# Designing a helical minibinder against ATP synthase subunit delta

The site considered here, a helical surface on ATP synthase subunit delta from Cohaesibacter, posed a familiar chemical problem. Hydrophobic side chains, which favor burial, lay right beside charged and polar ones, which are costly to strip of water. A binder had to accommodate both.

The target, possibly one domain of the full protein, was: MTDNNSEISGVAERYARALFDLSLEEKAIDATEADLGRIEAIMNESEDFMRLVKSPVFTSDEQLAAVSALLDKAKIEGIVGNFVRVVTSNRRLFSLPGIIKAFRKILSNHRGEQVAEVTSAQPLSNDELEALKASIKDALGKDIAIDAKVDPELLGGLVVKVGSQMIDSSVRTKLNSLKIALKEVG

The starting design, a 66-residue minibinder, was: MSARERLERLLDRAEELLERRGSPGSGIEIYITLMEFAEVVEENPPEGFEEEAERMLEIFEAYRRR

This is the structural model for those sequences.
């Protein structure tokens, strides 16, 4: 028997990644998360909706009509509304619960990559934090929250970790990063 | 359906989506189409897929422009 969850998981992951990438490009991740949460609440509260999602007796046209009516009633418009209609038209509505789970996993990983752990021998000033934040954004191409810590045992400089990546902050390396960031102030 | 036939179908869909750029849902459909294309190439790239891949990327970039 070769029926496997990886085929179902692959479809759910594909759709979730598409939704995430579009939402990121449109700067609408928070709105997308909120609308998916509303859909998930409806799924948890409505046996009729879950029957629509899971039952093989409905045609794609019947599912689309019902889904559209629900989306209109809930006023779920824009990216998520369009997304659920596309999922339904592609005969993937039964995967919607898996798609939502996959989206949340992708979003959680993305948010974990939005934090830089910075360790310094002495507290960083606000100006130093903003300069560091700008330098990291320039180097990595994304906004980064800083979780600053002080370790008096450091011999000098600072250690920056973003996700699993550690950036050595030797004096020469730090000066080069700041020079690059300052050139972009043009 | 063979990997080549899948890539060709996905290209046809992408070209249709480019022609209907701006219609409701086309923005998410082009992303789904590209992701499906990439999955086919990752799992079982058919001989000569590079030409289709270049065309798919051209369509995707044309869709996203503006």
């Amino acid at each position: 028997m070769t029926d496997n969850n990886s085929e179902i998981s692959g479809v759910a992951e594909r759709y979730a990644r598409a939704l995430f990438d579009l939402s990121l490009e449109e700067k609408a991740i928070d709105a997308t998360e909120a609308d998916l949460g509303r859909i998930e609440a409806i799924m948890n509260e409505s046996e009729d909706f879950m029957r629509l999602v899971k039952s093989p007796v409905f045609t794609s046209d019947e599912q689309l009509a019902a889904v559209s009516a629900l989306l209109d009633k809930a006023k779920i418009e824009g990216i998520v509304g369009n997304f659920v209609r596309v999922v339904t038209s592609n005969r993937r509505l039964f995967s919607l619960p898996g798609i939502i789970k996959a989206f949340r996993k992708i979003l959680s990983n993305h948010r974990g990559e939005q934090v830089a752990e910075v360790t310094s021998a002495q507290p960083l000033s606000n100006d130093e934090l903003e300069a560091l934040k700008a330098s990291i954004k320039d180097a990595l191409g994304k906004d980064i929250a800083i979780d600053a810590k002080v370790d008096p045992e450091l011999l000098g400089g600072l250690v920056v970790k973003v996700g699993s990546q550690m950036i050595d902050s030797s004096v020469r390396t730090k000066l080069n990063s700041l020079k690059i960031a300052l050139k972009e102030v043009g | 359906m063979s990997a080549r036939e899948r890539l060709e179908r996905l290209l046809d869909r992408a070209e249709e989506l480019l022609e209907r750029r701006g219609s409701p849902g086309s923005g998410i459909e082009i992303y789904i189409t590209l992701m499906e294309f990439a999955e086919v190439v990752e799992e079982n790239p058919p001989e000569g897929f590079e030409e289709e891949a270049e065309r798919m990327l051209e369509i995707f970039e044309a869709y996203r422009r503006r």

None of these binders was made or assayed, and every structure and binding effect was computed. Each mutant was compared with the parent sequence, meaning the best design up to that point. Edits always refer to the binder.

## The loop and helix 2

In terms of binding the target, G25S presumably made the binder inferior to the parent sequence. Position 25 lay in the loop before helix 2. Neither the starting design nor this mutant could be placed reliably on the target, so no contacts were available to explain the difference.

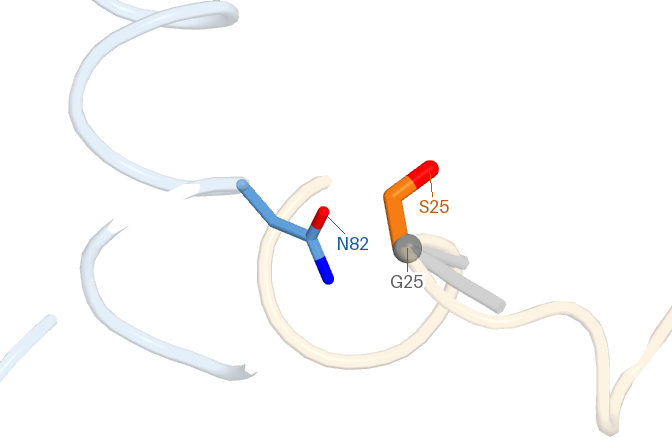
G25S near target N82, with the old binder laid onto the new pose; the old side chain is gray, the new one orange and target residues blue. Each close-up shows one of several predicted models, with close polar atoms joined by dashes; the description keeps to bonds found in a majority of the models.

With G25V included, the binder was expected to underperform the parent sequence, and its placement stayed uncertain. Glycine allows backbone angles that both serine and valine disfavor, so the loop may have needed that freedom.

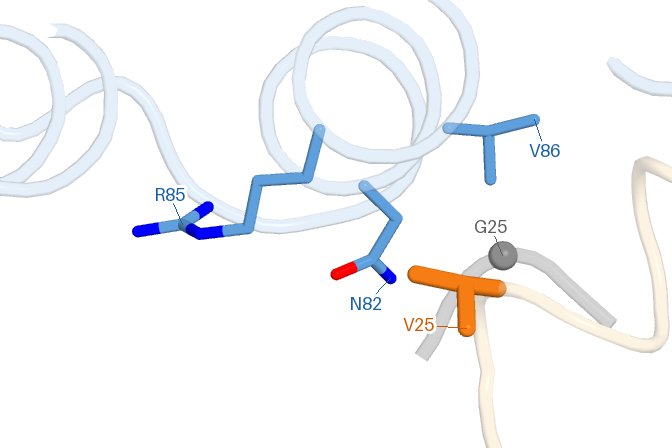
G25V near target N82, R85 and V86, with the old binder laid onto the new pose.

Introducing E36V brought a predicted decline in binding. Again there was no dependable pose. Valine branches at its beta carbon and suits helices poorly, which may have mattered here in helix 2.

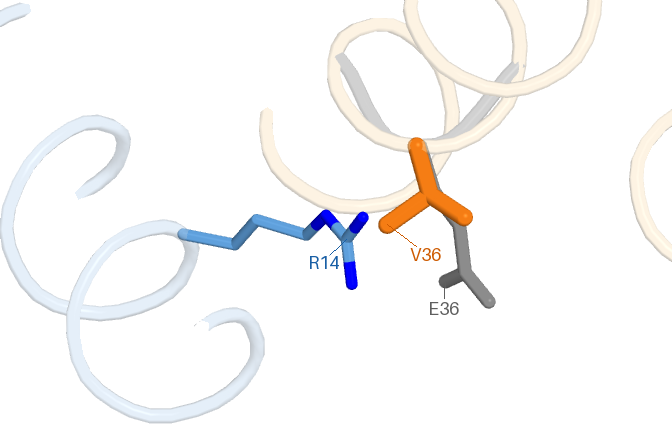
E36V near target R14, with the old binder laid onto the new pose.

For target binding, I28F presumably left the binder below the parent sequence. It put an aromatic ring near the start of helix 2, but with neither version convincingly docked, the cause remained open.

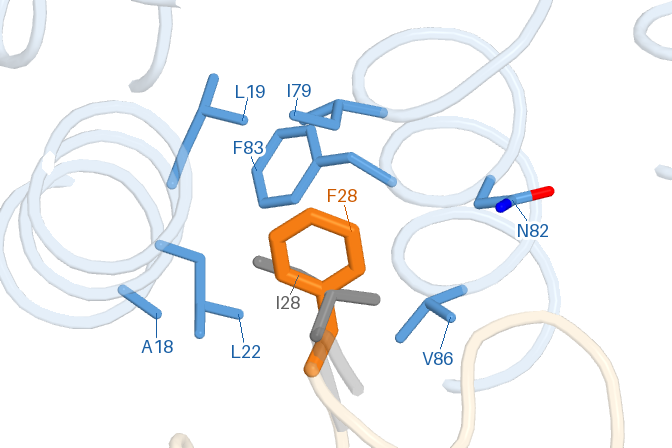
I28F among target A18, L19, L22, F83 and V86.

Carrying L34R, the binder was predicted to outbind the parent sequence by a wide margin, and this mutant became the new parent. A credible pose now appeared, although R34 itself made no lasting contact with the target. One inference is that replacing a hydrophobic side chain on helix 2 with a charged one discouraged competing orientations.

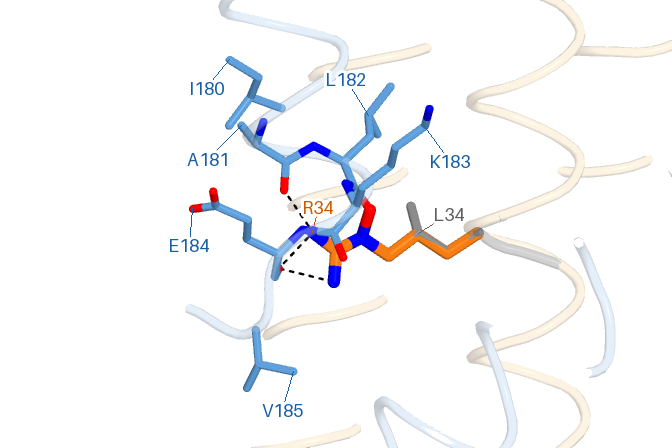
L34R near target residues I180 to V185, with the old binder laid onto the new pose.

## The contact face and its margins

Y31W produced a large drop in predicted binding. Binder Y31 had rested against target A18, D21 and L22, and tryptophan reached the same residues. However, the pose shifted: binder I32 lost target A18, while binder M35 picked up target R14. The larger ring probably fitted only by displacing the helix.

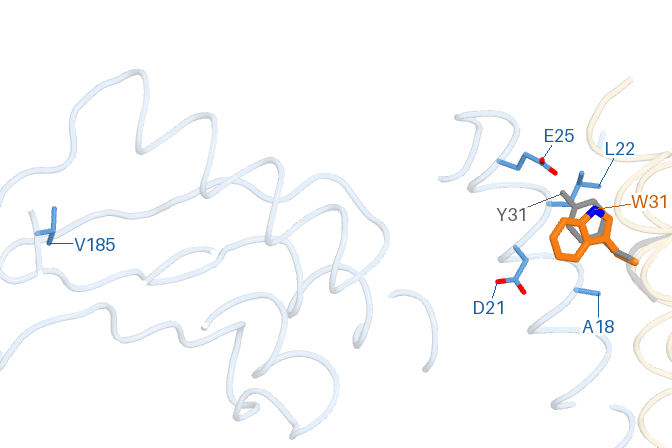
Y31W beside target A18, D21, L22 and E25.

As a ligand for the target, the G22E mutant was presumably inferior to the parent sequence. Neither residue at this loop position engaged the target consistently. Elsewhere, binder M35 gained contact with target R14, but binder E29 lost its hydrogen bond to target N90. Removing the glycine may have changed how the loop positioned the helix.

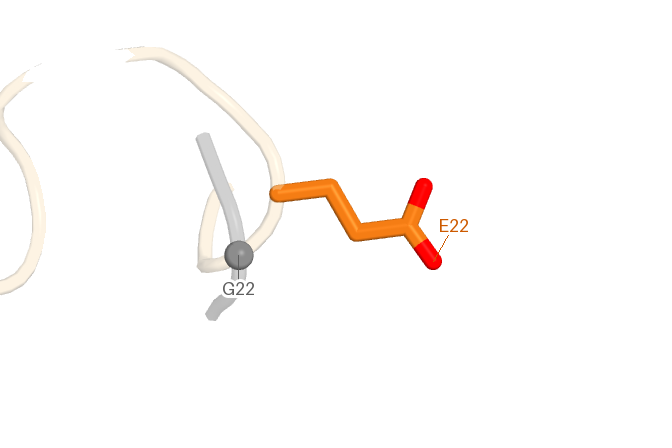
G22E, with no target residue close enough to be drawn.

With E42D in place, the binder was expected to trail the parent sequence. Neither acid held a stable target contact, and the hydrogen bond from binder E29 to target N90 again disappeared. Aspartate keeps the charge but is shorter and less favorable in a helix, so the effect may have been indirect.

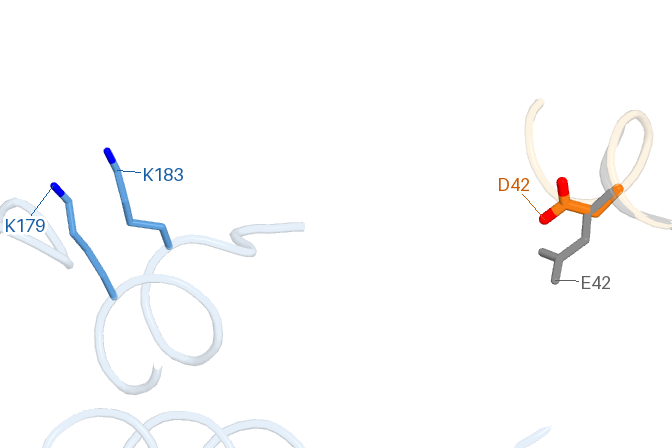
E42D near target K179 and K183.

Introducing E29Q lowered predicted binding. Like glutamate, glutamine lay against target V86 and hydrogen-bonded to target N90, so the contacts did not explain the decline. The lost negative charge was a possible cause.

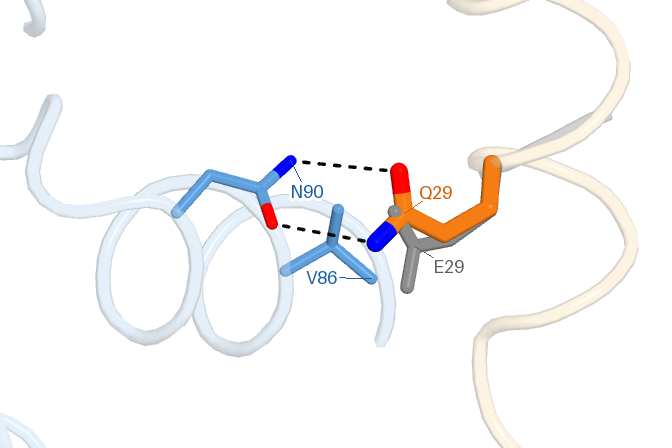
E29Q beside target V86 and N90.

In terms of binding, M35Q presumably made the binder superior to the parent sequence, and it was kept alongside L34R. Methionine had packed against target R17 and A18, whereas glutamine lay along target R14 and R17. Binder I28 also lost contact with target L19. An amide plausibly suited this arginine-rich margin better, since it can accept hydrogen bonds and tolerates exposure to water.

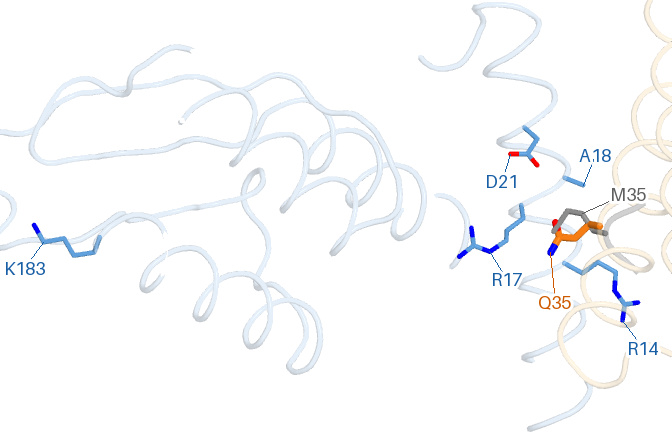
M35Q among target R14, R17, A18 and D21.

## Around target N82, F83 and V86

The binder bearing P24W was predicted to underperform the parent sequence. The backbone of this loop proline had hydrogen-bonded to target N82, while tryptophan instead leaned on target R85 and V86. The added surface apparently did not repay the loss of that bond and of proline's rigidity.

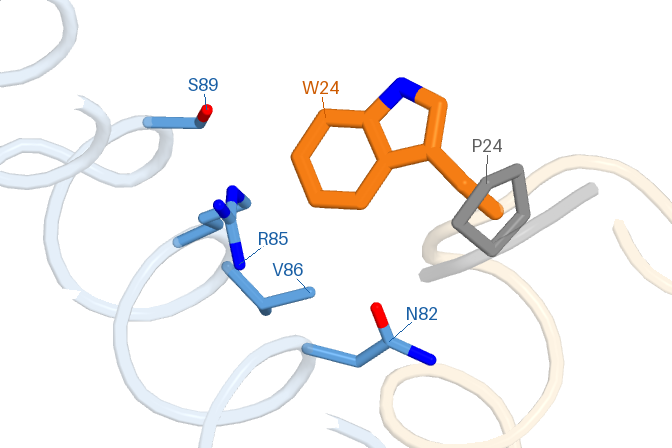
P24W near target N82, R85, V86 and S89.

I28Y brought a steep fall in computed binding. Isoleucine had nestled against target L22, F83 and V86, but with tyrosine the binder no longer had a reliable pose. This hydrophobic patch probably had too little room for the ring, and burying a hydroxyl could have added to the cost.

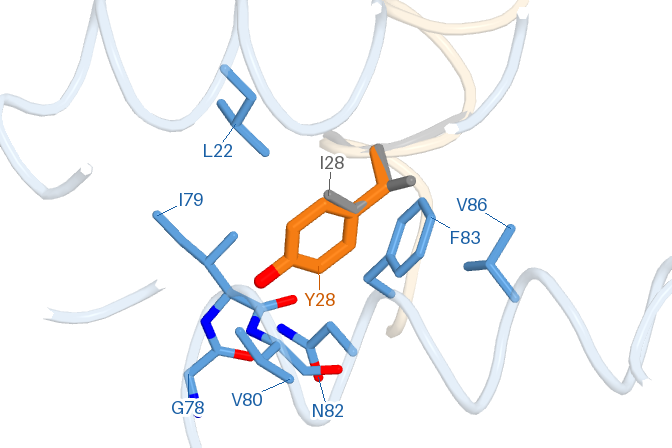
I28Y near target L22, I79, N82, F83 and V86, with the mutant laid onto the earlier design's pose.

I28F, now tried in the docked background, presumably made the binder far inferior to the parent sequence. Phenylalanine kept target L22 and F83, gave up V86, and reached A18, L19, I79 and N82 as the pose shifted. Touching more of the target did not mean fitting it better. Since this ring had no hydroxyl, bulk or shape was the likelier problem shared by both aromatics.

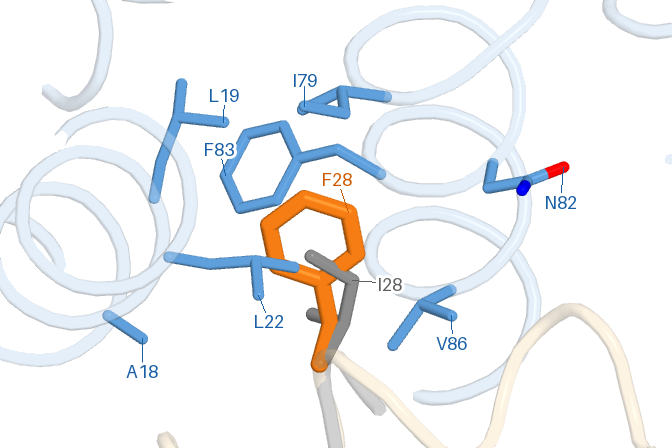
I28F among target A18, L19, L22, I79, N82, F83 and V86, with the old binder laid onto the new pose.

With E29H included, the binder was expected to fall far short of the parent sequence. In this parent, glutamate packed against target V86 without the earlier hydrogen bond, and histidine left the docking uncertain. Both replacements at position 29 removed a negative charge, which suggested that the charge mattered. The rigid ring may have fitted poorly as well.

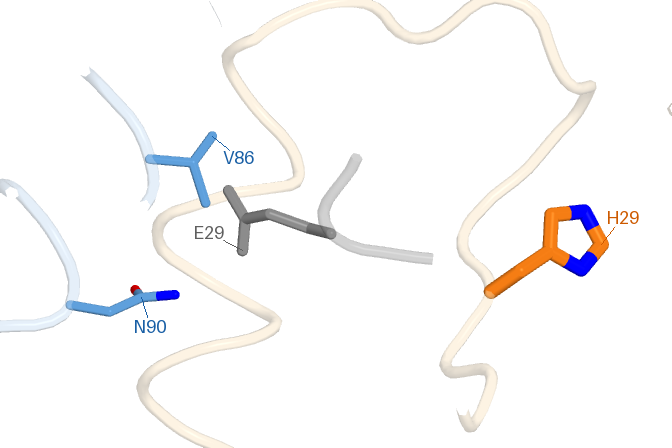
E29H near target V86 and N90, with the mutant laid onto the earlier design's pose.

## Along helix 2, from target R14 to L22

Introducing E36L improved predicted binding, and the edit joined L34R and M35Q in the parent sequence. Glutamate had lain against target R14 and formed a salt bridge with it, whereas leucine packed on target Y15. The neighbors adjusted too: binder I28 exchanged target V86 for L19 and N82, and binder I32 exchanged target R14 for F83. A salt bridge that binder R34 had by then formed with target D21 was lost.

Better hydrophobic packing apparently outweighed both salt bridges. Valine had not helped at position 36, but it is shorter, less suited to a helix, and was tried before the binder had a dependable pose.

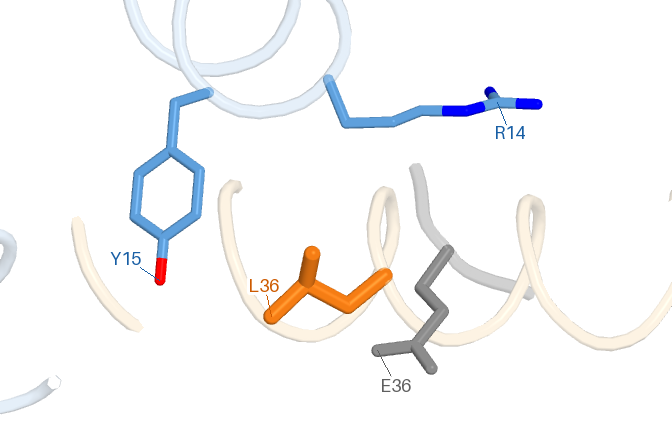
E36L beside target R14 and Y15.

In terms of binding the target, I28V presumably left the binder inferior to the parent sequence. Valine retained target L22, N82 and F83, but touched V86 in place of L19. Being a methylene group smaller, it probably underfilled the space that the aromatics had crowded.

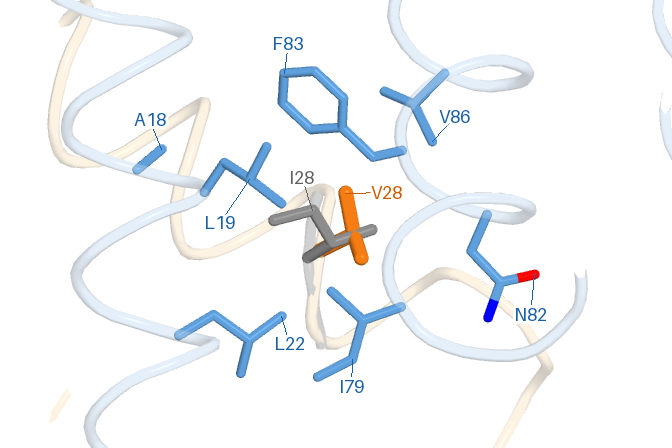
I28V among target L19, L22, N82, F83 and V86.

With G27S, the binder was expected to track the parent sequence closely, and the edit was not kept. Glycine had only grazed target L22, while serine packed against it. So small and polar a side chain probably buried too little to matter.

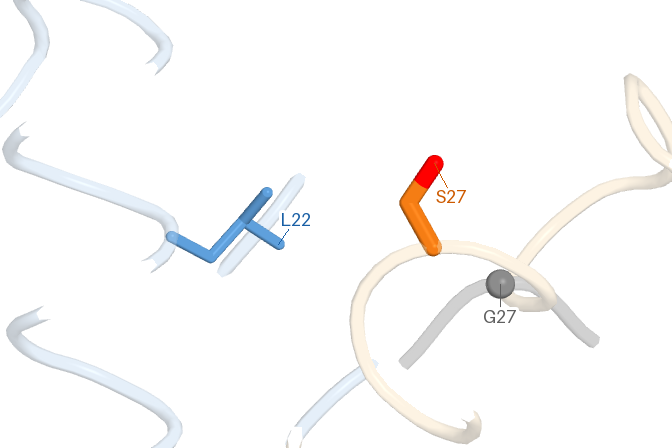
G27S beside target L22.

A38D brought no appreciable shift in predicted binding and was also left out. Alanine and aspartate alike only brushed target R14. Placing an acid near an arginine did not by itself create a salt bridge.

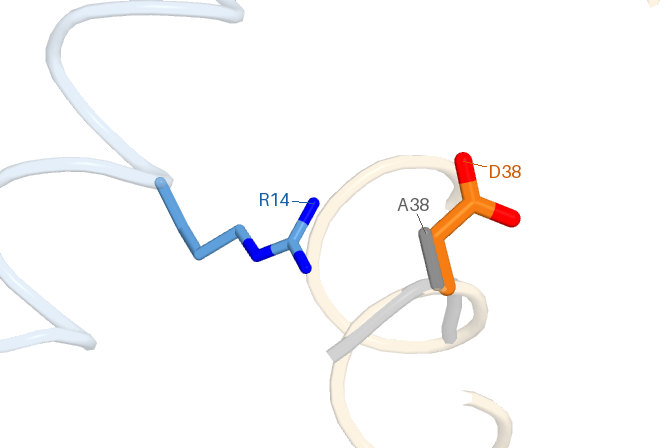
A38D near target R14.

## The assembled interface

The best design overall carried L34R+M35Q+E36L. It had a confidently modelled interface and was predicted to bind far better than the starting design.

Its sequence was: MSARERLERLLDRAEELLERRGSPGSGIEIYITRQLFAEVVEENPPEGFEEEAERMLEIFEAYRRR

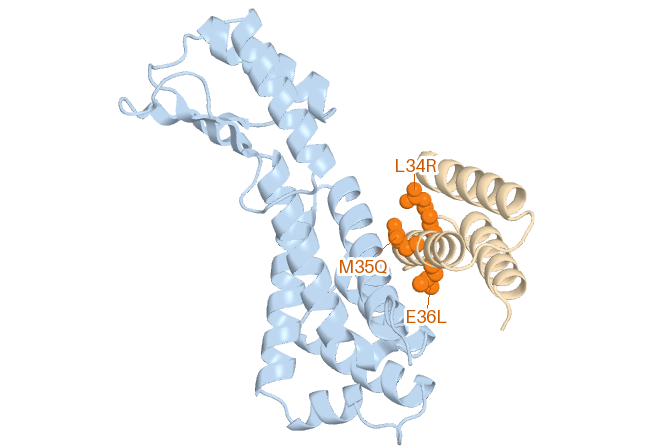
The whole final complex, with the target pale blue, the binder pale orange and the side chains that differ from the start as orange spheres.

The predictions favored a helix presenting closely fitted hydrophobic side chains. Binder I28 lay against target L19, L22, N82 and F83, where isoleucine outperformed both smaller and aromatic replacements. Binder Y31 covered target A18, D21 and L22, and leucine at position 36 met target Y15. Binder I32, never varied, contacted target Y15, A18, F83 and V86.

Around this core, the models favored polar residues. Binder Q35 hydrogen-bonded to target R14 and packed along R14, R17 and A18, while glutamate was preferred at position 29, beside target V86. Binder E39 rested on target R14, binder E42 formed a salt bridge with that same arginine, and R64 in binder helix 3 paired with target E25. Arginine at position 34 gave a large predicted gain, although it held no steady target contact in the final model.

The predictions argued against aromatics at binder position 28, a larger ring at 31, removing the acid at 29 or shortening it at 42, and replacing loop residues G22, P24 or G25. Overall, they favored a snug fit on the hydrophobic patch over simply adding contacts.